# Side-chain substitutions in a minibinder against a putative restriction endonuclease domain

Target, a putative restriction endonuclease domain-containing protein from Planctomycetota (possibly a single domain of it): MPTVAQLLTAEEYARLPEDGRRTELVRGEILEMNIPRPRHGQLCSRIDRRLGTFAETQGLGHVVANDAGFVTSRDPDTVRGPDLAYISYAKVPKGPLPADEYLEVAPEIVIEILSPTDRWADVLRKGGEYLSAGVEVVCVVDFEDEAVHLYYDRKPSVVLRGGDLLTFPEQLPGFSFPLTELFE

Starting minibinder, 93 residues: RLLVNDPTSRVVEDDDGIVRITLTLPEADPDNPDQLPHIARLAMFHYAGSNRAIAYLRIGDKAYVYRSHLDEDNILESVEFIEIIPAAELDNQ

The site comprises a target helix running from Trp120 to Ser132, strand residues including Tyr151, and loops bearing Arg27, Arg119 and Tyr152 through Ser157. The binder meets it with its first helix, a strand and several loops.

All structures and outcomes here are computational predictions, untested by experiment. Each candidate carries one or more binder substitutions and is compared with the parent, the best design up to that point.

## Leu42→Pro

Leu42→Pro is predicted to leave the binder holding the target far less tightly. In the parent, Leu42 projects from the first helix onto target Gly127, Leu131 and Tyr151, whereas the candidate has no reliable pose. Proline probably sacrifices this hydrophobic packing and, lacking a backbone NH, may also distort the helix.

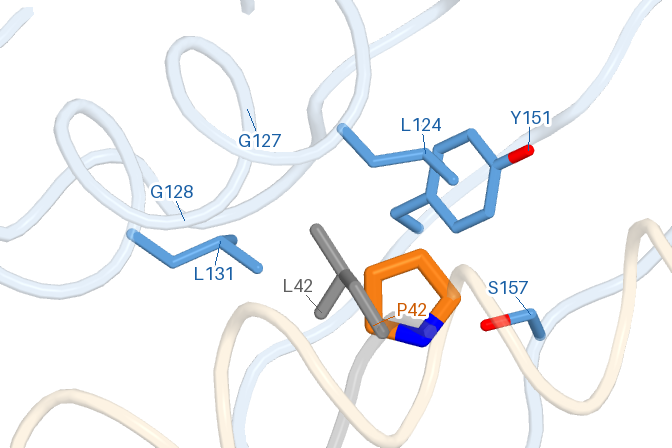
Leu42→Pro near target Gly127, Leu131 and Tyr151, with the old side chain gray, the new one orange and target residues blue. Dashes in these pictures mark polar contacts in a single prediction; the discussion ignores those that don't recur across predictions.

## His46→Phe

In silico, the affinity of the His46→Phe candidate declines sharply. His46, one helical turn beyond Leu42, rests against target Trp120 and Leu124 and hydrogen-bonds to Tyr151. With phenylalanine, the binder cannot be placed with confidence. The new ring is aromatic but has no nitrogen for that bond, suggesting that the position needs polarity as well as shape.

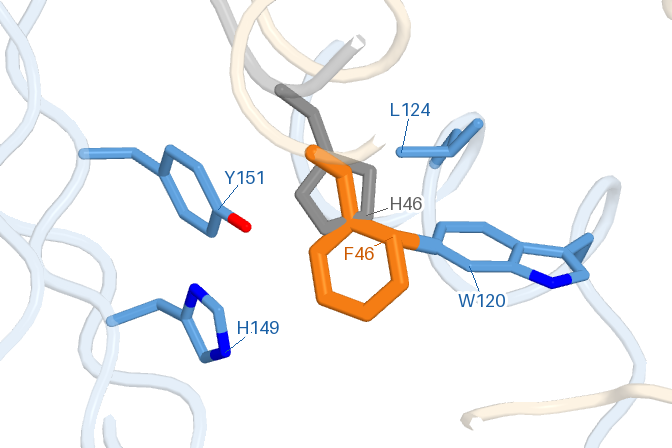
His46→Phe beside target Trp120, Leu124, His149 and Tyr151.

## His38→Lys

For His38→Lys, the model expects binding to strengthen. His38, in the first helix, contacts target Gly128, Leu131 and Ser132 and hydrogen-bonds to Asp153. Lysine keeps the packing on Leu131 and Ser132 and forms a salt bridge with Asp153, while binder Glu27 gains one with target Arg125. A long hydrocarbon stem ending in a positive charge plausibly suits this hydrophobic patch with an acidic edge. The candidate becomes the parent.

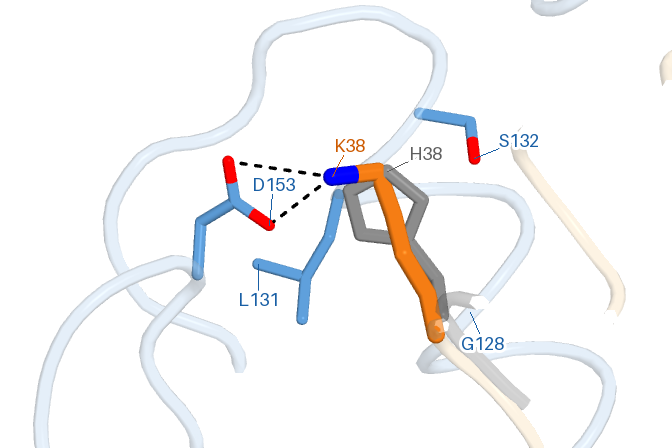
His38→Lys with target Gly128, Leu131, Ser132 and Asp153.

## Leu42→His

Leu42→His registers as a large regression in predicted binding. Leucine's fit against target Gly127, Leu131 and Tyr151 again gives way to an uncertain pose. Histidine is less disruptive to a helix than proline, so the common cause is probably the loss of a well-fitted aliphatic side chain.

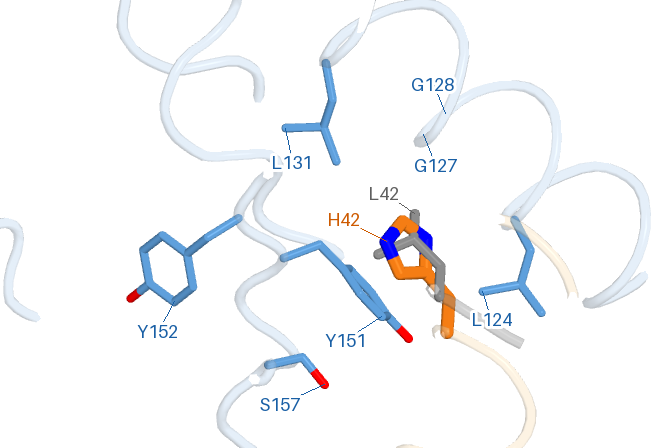
Leu42→His among target residues including Gly127, Leu131 and Tyr151.

## Ile39→Asn

With Ile39→Asn, the binder is expected to bind much more weakly. Ile39, in the first helix, lies against target Arg125, and the candidate yields no dependable pose. Arginine has a hydrocarbon stem beneath its charged tip, which isoleucine presumably covers better than a polar amide does.

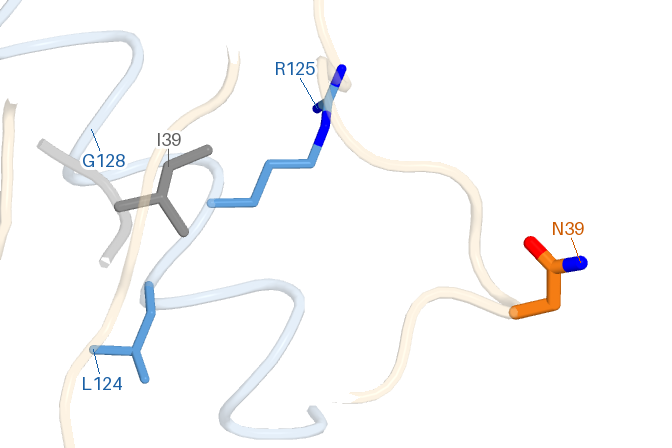
Ile39→Asn, laid onto the parent's pose, near target Leu124, Arg125 and Gly128.

## Asp31→Ser

The computed affinity of the Asp31→Ser candidate drops steeply. Loop residue Asp31 has no persistent target contact, and serine only grazes target Arg27. The salt bridge from binder Glu27 to target Arg125 disappears. Direct contacts do not explain the result, although aspartate may help shape the loop.

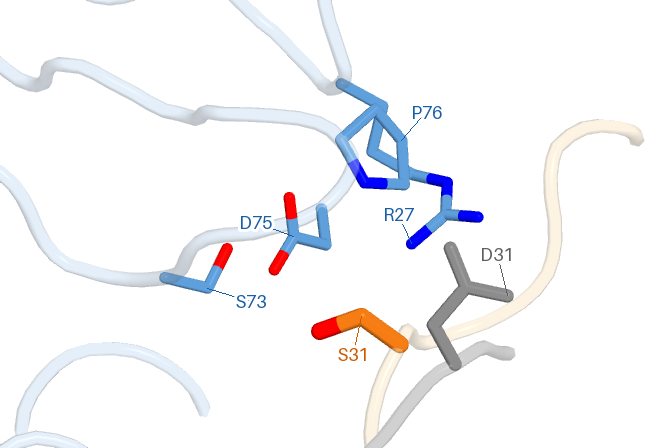
Asp31→Ser near target Arg27, Ser73, Asp75 and Pro76.

## Ile39→Gly

For Ile39→Gly, the model expects binding to fall. Glycine gives up the packing on target Arg125 and merely brushes Leu124 and Gly128. Binder Lys38 and Leu42 gain contacts with target Gly128 and Leu124, respectively, but binder Leu23, Glu27 and Arg41 lose those with target Ala121, Arg125 and Tyr152. The decline is milder than with asparagine, suggesting that a polar group here costs more than an empty space.

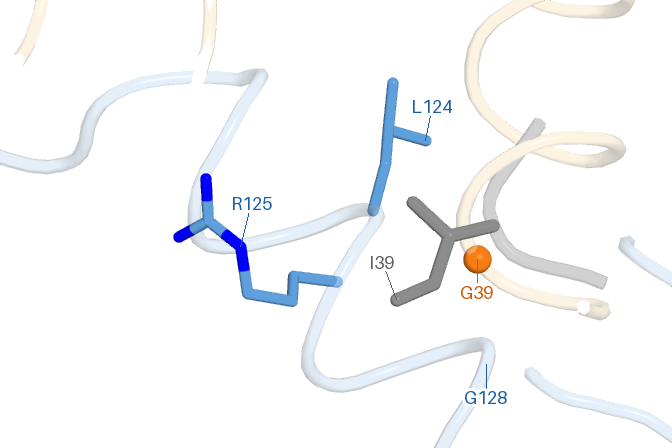
Ile39→Gly opposite target Leu124, Arg125 and Gly128.

## Tyr47→Leu

Tyr47→Leu marks a large step back in modelled binding. Tyr47, in the first helix, packs against target Leu124, which leucine scarcely reaches. Binder His46 also loses contact with Leu124, and the bridge from binder Glu27 to target Arg125 is absent. The larger ring may both reach the target and support its neighbor.

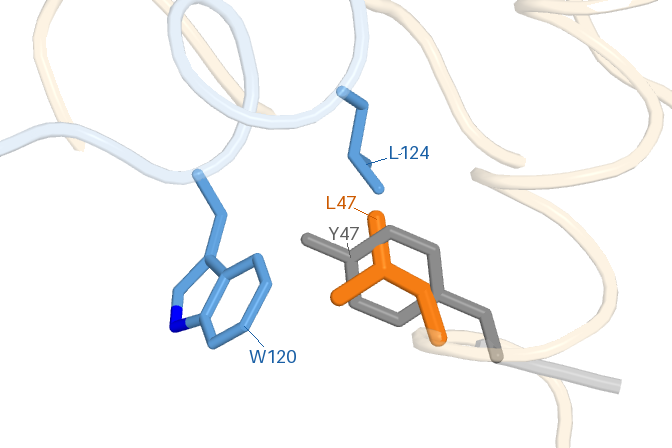
Tyr47→Leu beside target Trp120 and Leu124.

## Asp6→Gln/Gln35→His/Arg41→Tyr

Asp6→Gln/Gln35→His/Arg41→Tyr is predicted to loosen binding. Strand position 6 shifts its marginal contact from target Arg119 to Trp120. In the helix, His35 packs on target Gly128 and Glu129 and hydrogen-bonds to the latter's backbone, where glutamine makes only light contact.

Arg41 hydrogen-bonds to the backbone of target Tyr152, Asp153 and Lys155; tyrosine retains only the Lys155 bond and leans on Arg154. Binder Phe45 gains contact with target Lys155, and binder Glu27 loses its salt bridge. Arginine's ability to donate hydrogen bonds along a loop may be missed, but no substitution is isolated.

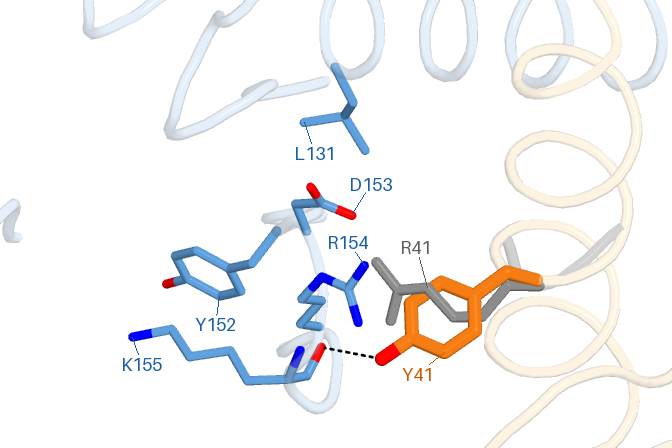
Arg41→Tyr with target Leu131 and Tyr152 through Lys155.

## Leu23→Phe/Gln35→Tyr/Tyr47→Leu

In silico, Leu23→Phe/Gln35→Tyr/Tyr47→Leu lowers affinity greatly. At strand position 23, phenylalanine adds target Leu124 to the existing Ala121 contact, and Tyr35 settles onto target Gly128 and Glu129. Binder Leu42 also gains Leu124, but Leu47 has no lasting target contact and binder Glu27 loses its salt bridge. Tyr47→Leu is strongly unfavorable alone and could account for the decline; the new aromatics do not rescue it.

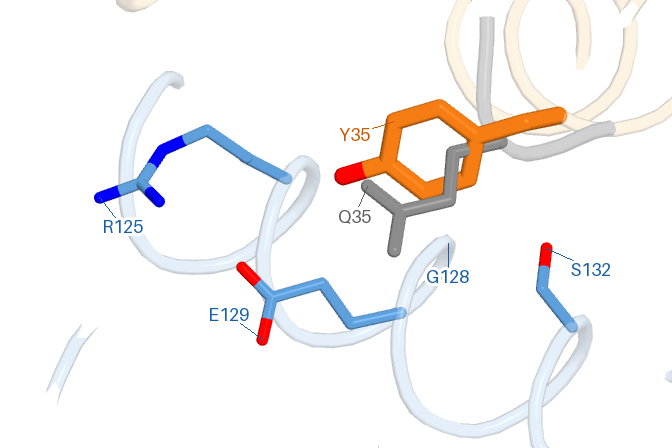
Gln35→Tyr near target Arg125, Gly128, Glu129 and Ser132.

## Leu23→Val

For Leu23→Val, the model anticipates weaker binding. Both side chains pack on target Ala121, so the contacts leave the difference unexplained. The shorter valine may fill the space beside this small residue less completely.

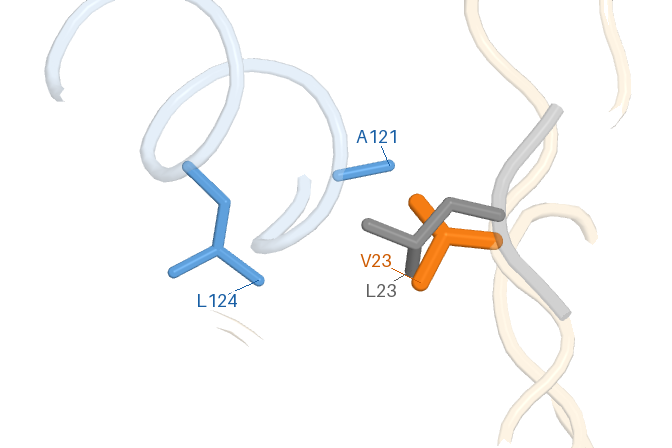
Leu23→Val facing target Ala121 and Leu124.

## Phe45→Asn

Phe45→Asn is an improvement in predicted binding. Phe45 extends from the first helix to target Pro156 and Ser157, whereas asparagine touches only Ser157. Binder Lys38 gains packing on target Asp153, and binder Arg41 loses its bond to the Tyr152 backbone. The contacts offer no clear explanation, though a smaller side chain may sit more easily against this target loop. The substitution is carried forward.

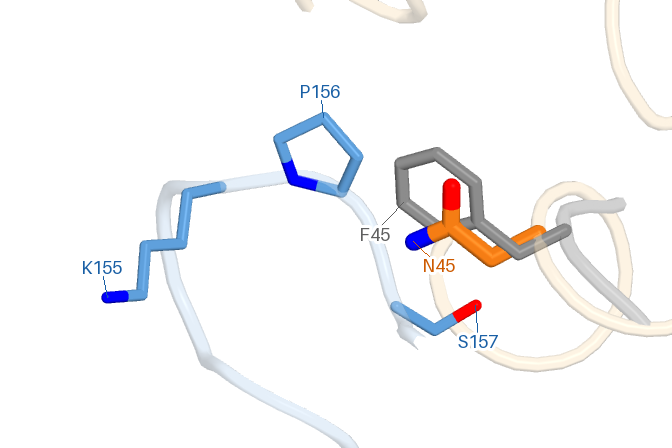
Phe45→Asn beside target Lys155, Pro156 and Ser157.

## Ile39→Glu

Ile39→Glu is expected to leave the binder far less tightly bound. Glutamate still packs on target Arg125 and adds a salt bridge to it. Binder Asp6 also pairs with target Arg119, and binder Tyr47 gains packing on Leu124. However, binder Pro7 and Thr8 lose target Arg119, and binder Leu23 loses Ala121. Together with the asparagine and glycine results, this points to a need for hydrophobic bulk that charge pairing cannot replace.

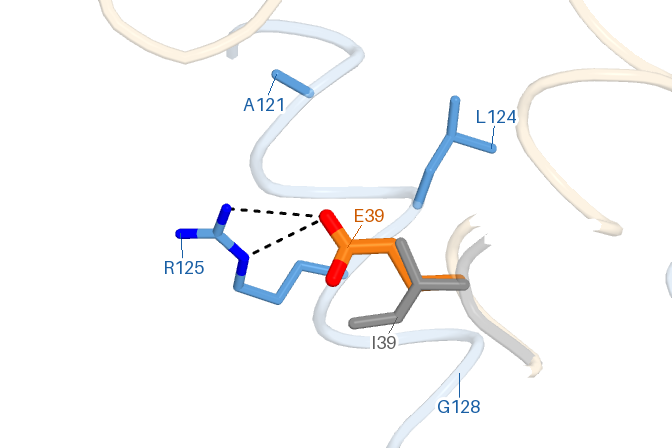
Ile39→Glu with target Ala121, Leu124, Arg125 and Gly128.

## Ser9→His

The modelled affinity of the Ser9→His candidate declines greatly. Strand residue Ser9 lightly touches target Ala121, and histidine makes similarly faint contact with Ala121 and Trp120. Binder Pro7 loses its packing on target Arg119, as does binder Lys38 on Asp153. The larger side chain may shift the binder without adding useful packing.

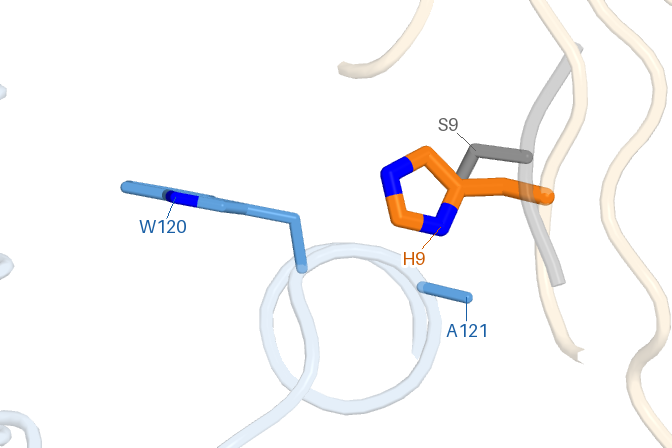
Ser9→His near target Trp120 and Ala121.

## Thr24→Ile

For Thr24→Ile, the model expects binding to hold roughly level. Either residue at this strand position only skims target Ala121, so added hydrophobicity probably has little to act on. The parent keeps threonine.

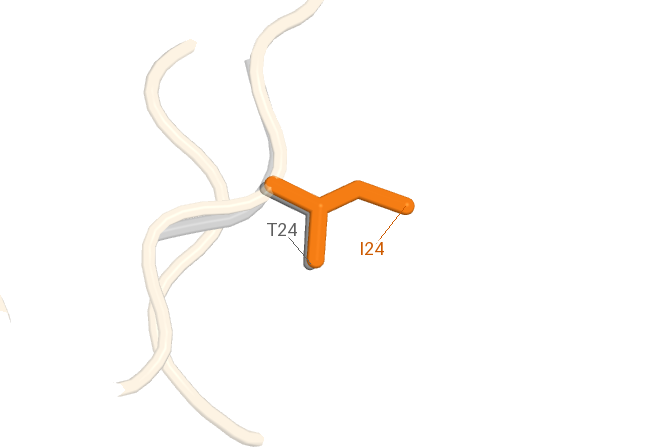
Thr24→Ile, with no target residue close enough to be drawn.

## Asn45→Leu/Arg52→Pro/Asp73→Asn

Asn45→Leu/Arg52→Pro/Asp73→Asn represents a gain in computed binding. Leu45 packs on target Ser157, as asparagine does, while binder loop positions 52 and 73 make no sustained target contact before or after. Binder Arg41 gains hydrogen bonds to the backbone of target Tyr152 and Lys155, and binder Lys38 loses its packing on Asp153. Leucine favors helices more than asparagine and might help position Arg41, but the gain cannot be assigned to any one substitution. All three enter the parent.

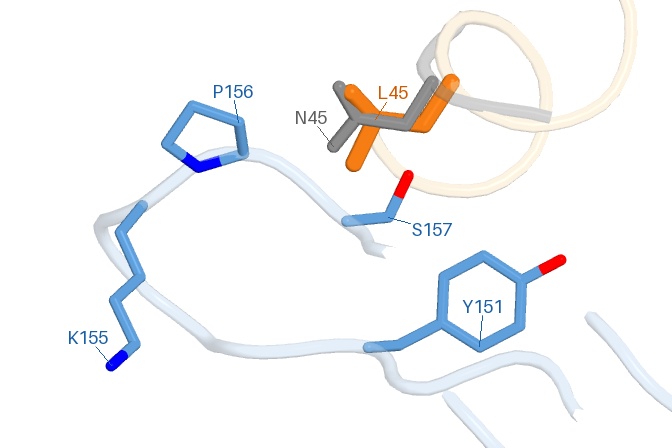
Asn45→Leu with target Tyr151, Lys155, Pro156 and Ser157.

## Asp6→Tyr/Pro7→Asp/Arg41→His

Asp6→Tyr/Pro7→Asp/Arg41→His is predicted to weaken binding greatly. Tyr6 loses aspartate's slight contact with target Arg119, while Asp7 replaces proline's packing on that residue with a salt bridge. His41 hardly reaches target Tyr152 and Asp153, forfeiting arginine's backbone hydrogen bonds. Binder Leu25 also loses target Ala121, and binder Asp34 its bond to Ser132. Both candidates lacking Arg41 decline, which suggests a role for it, although each carries other changes.

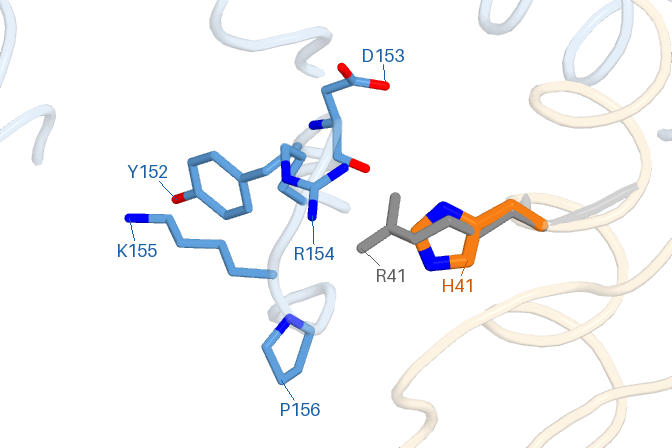
Arg41→His beside target Tyr152 through Pro156.

## Final design

The best design carries His38→Lys/Phe45→Leu/Arg52→Pro/Asp73→Asn. Its interface is modelled with confidence, and its predicted binding is far better than that of the starting design.

Final sequence: RLLVNDPTSRVVEDDDGIVRITLTLPEADPDNPDQLPKIARLAMLHYAGSNPAIAYLRIGDKAYVYRSHLDENNILESVEFIEIIPAAELDNQ

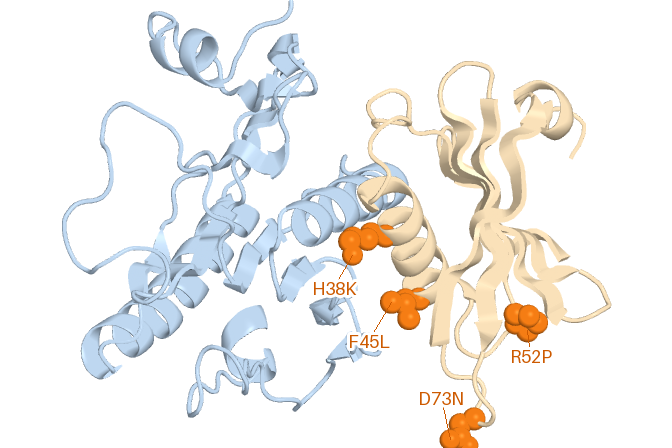
The final complex, with the target pale blue, the binder pale orange and side chains that differ from the start as orange spheres.

## What the target asks of a binder

The predictions favor a binder helix with aliphatic Leu42 against target Gly127, Leu131 and Tyr151, and hydrophobic Ile39 against target Arg125. Around target Leu124, they favor the large ring of binder Tyr47 and a ring at position 46 that can hydrogen-bond to target Tyr151, as histidine does.

Long, positively charged side chains suit the loop around target Asp153: binder Lys38 pairs with the carboxylate, and Arg41, on less direct evidence, serves the backbone. Binder position 45 does well with asparagine or, alongside other substitutions, leucine, and needs no aromatic ring. Outside the helix, the favored design keeps binder Leu23 on target Ala121, Pro7 on Arg119, and the salt bridges from binder Glu27 and Asp29 to target Arg125 and Arg27, respectively.

The predictions disfavor proline or histidine at binder position 42, polar residues or glycine at 39, phenylalanine at 46, leucine at 47 and valine at 23. They also caution against trading hydrophobic packing for a salt bridge, or assuming that residues with little target contact, such as binder Ser9 and Asp31, are free to change.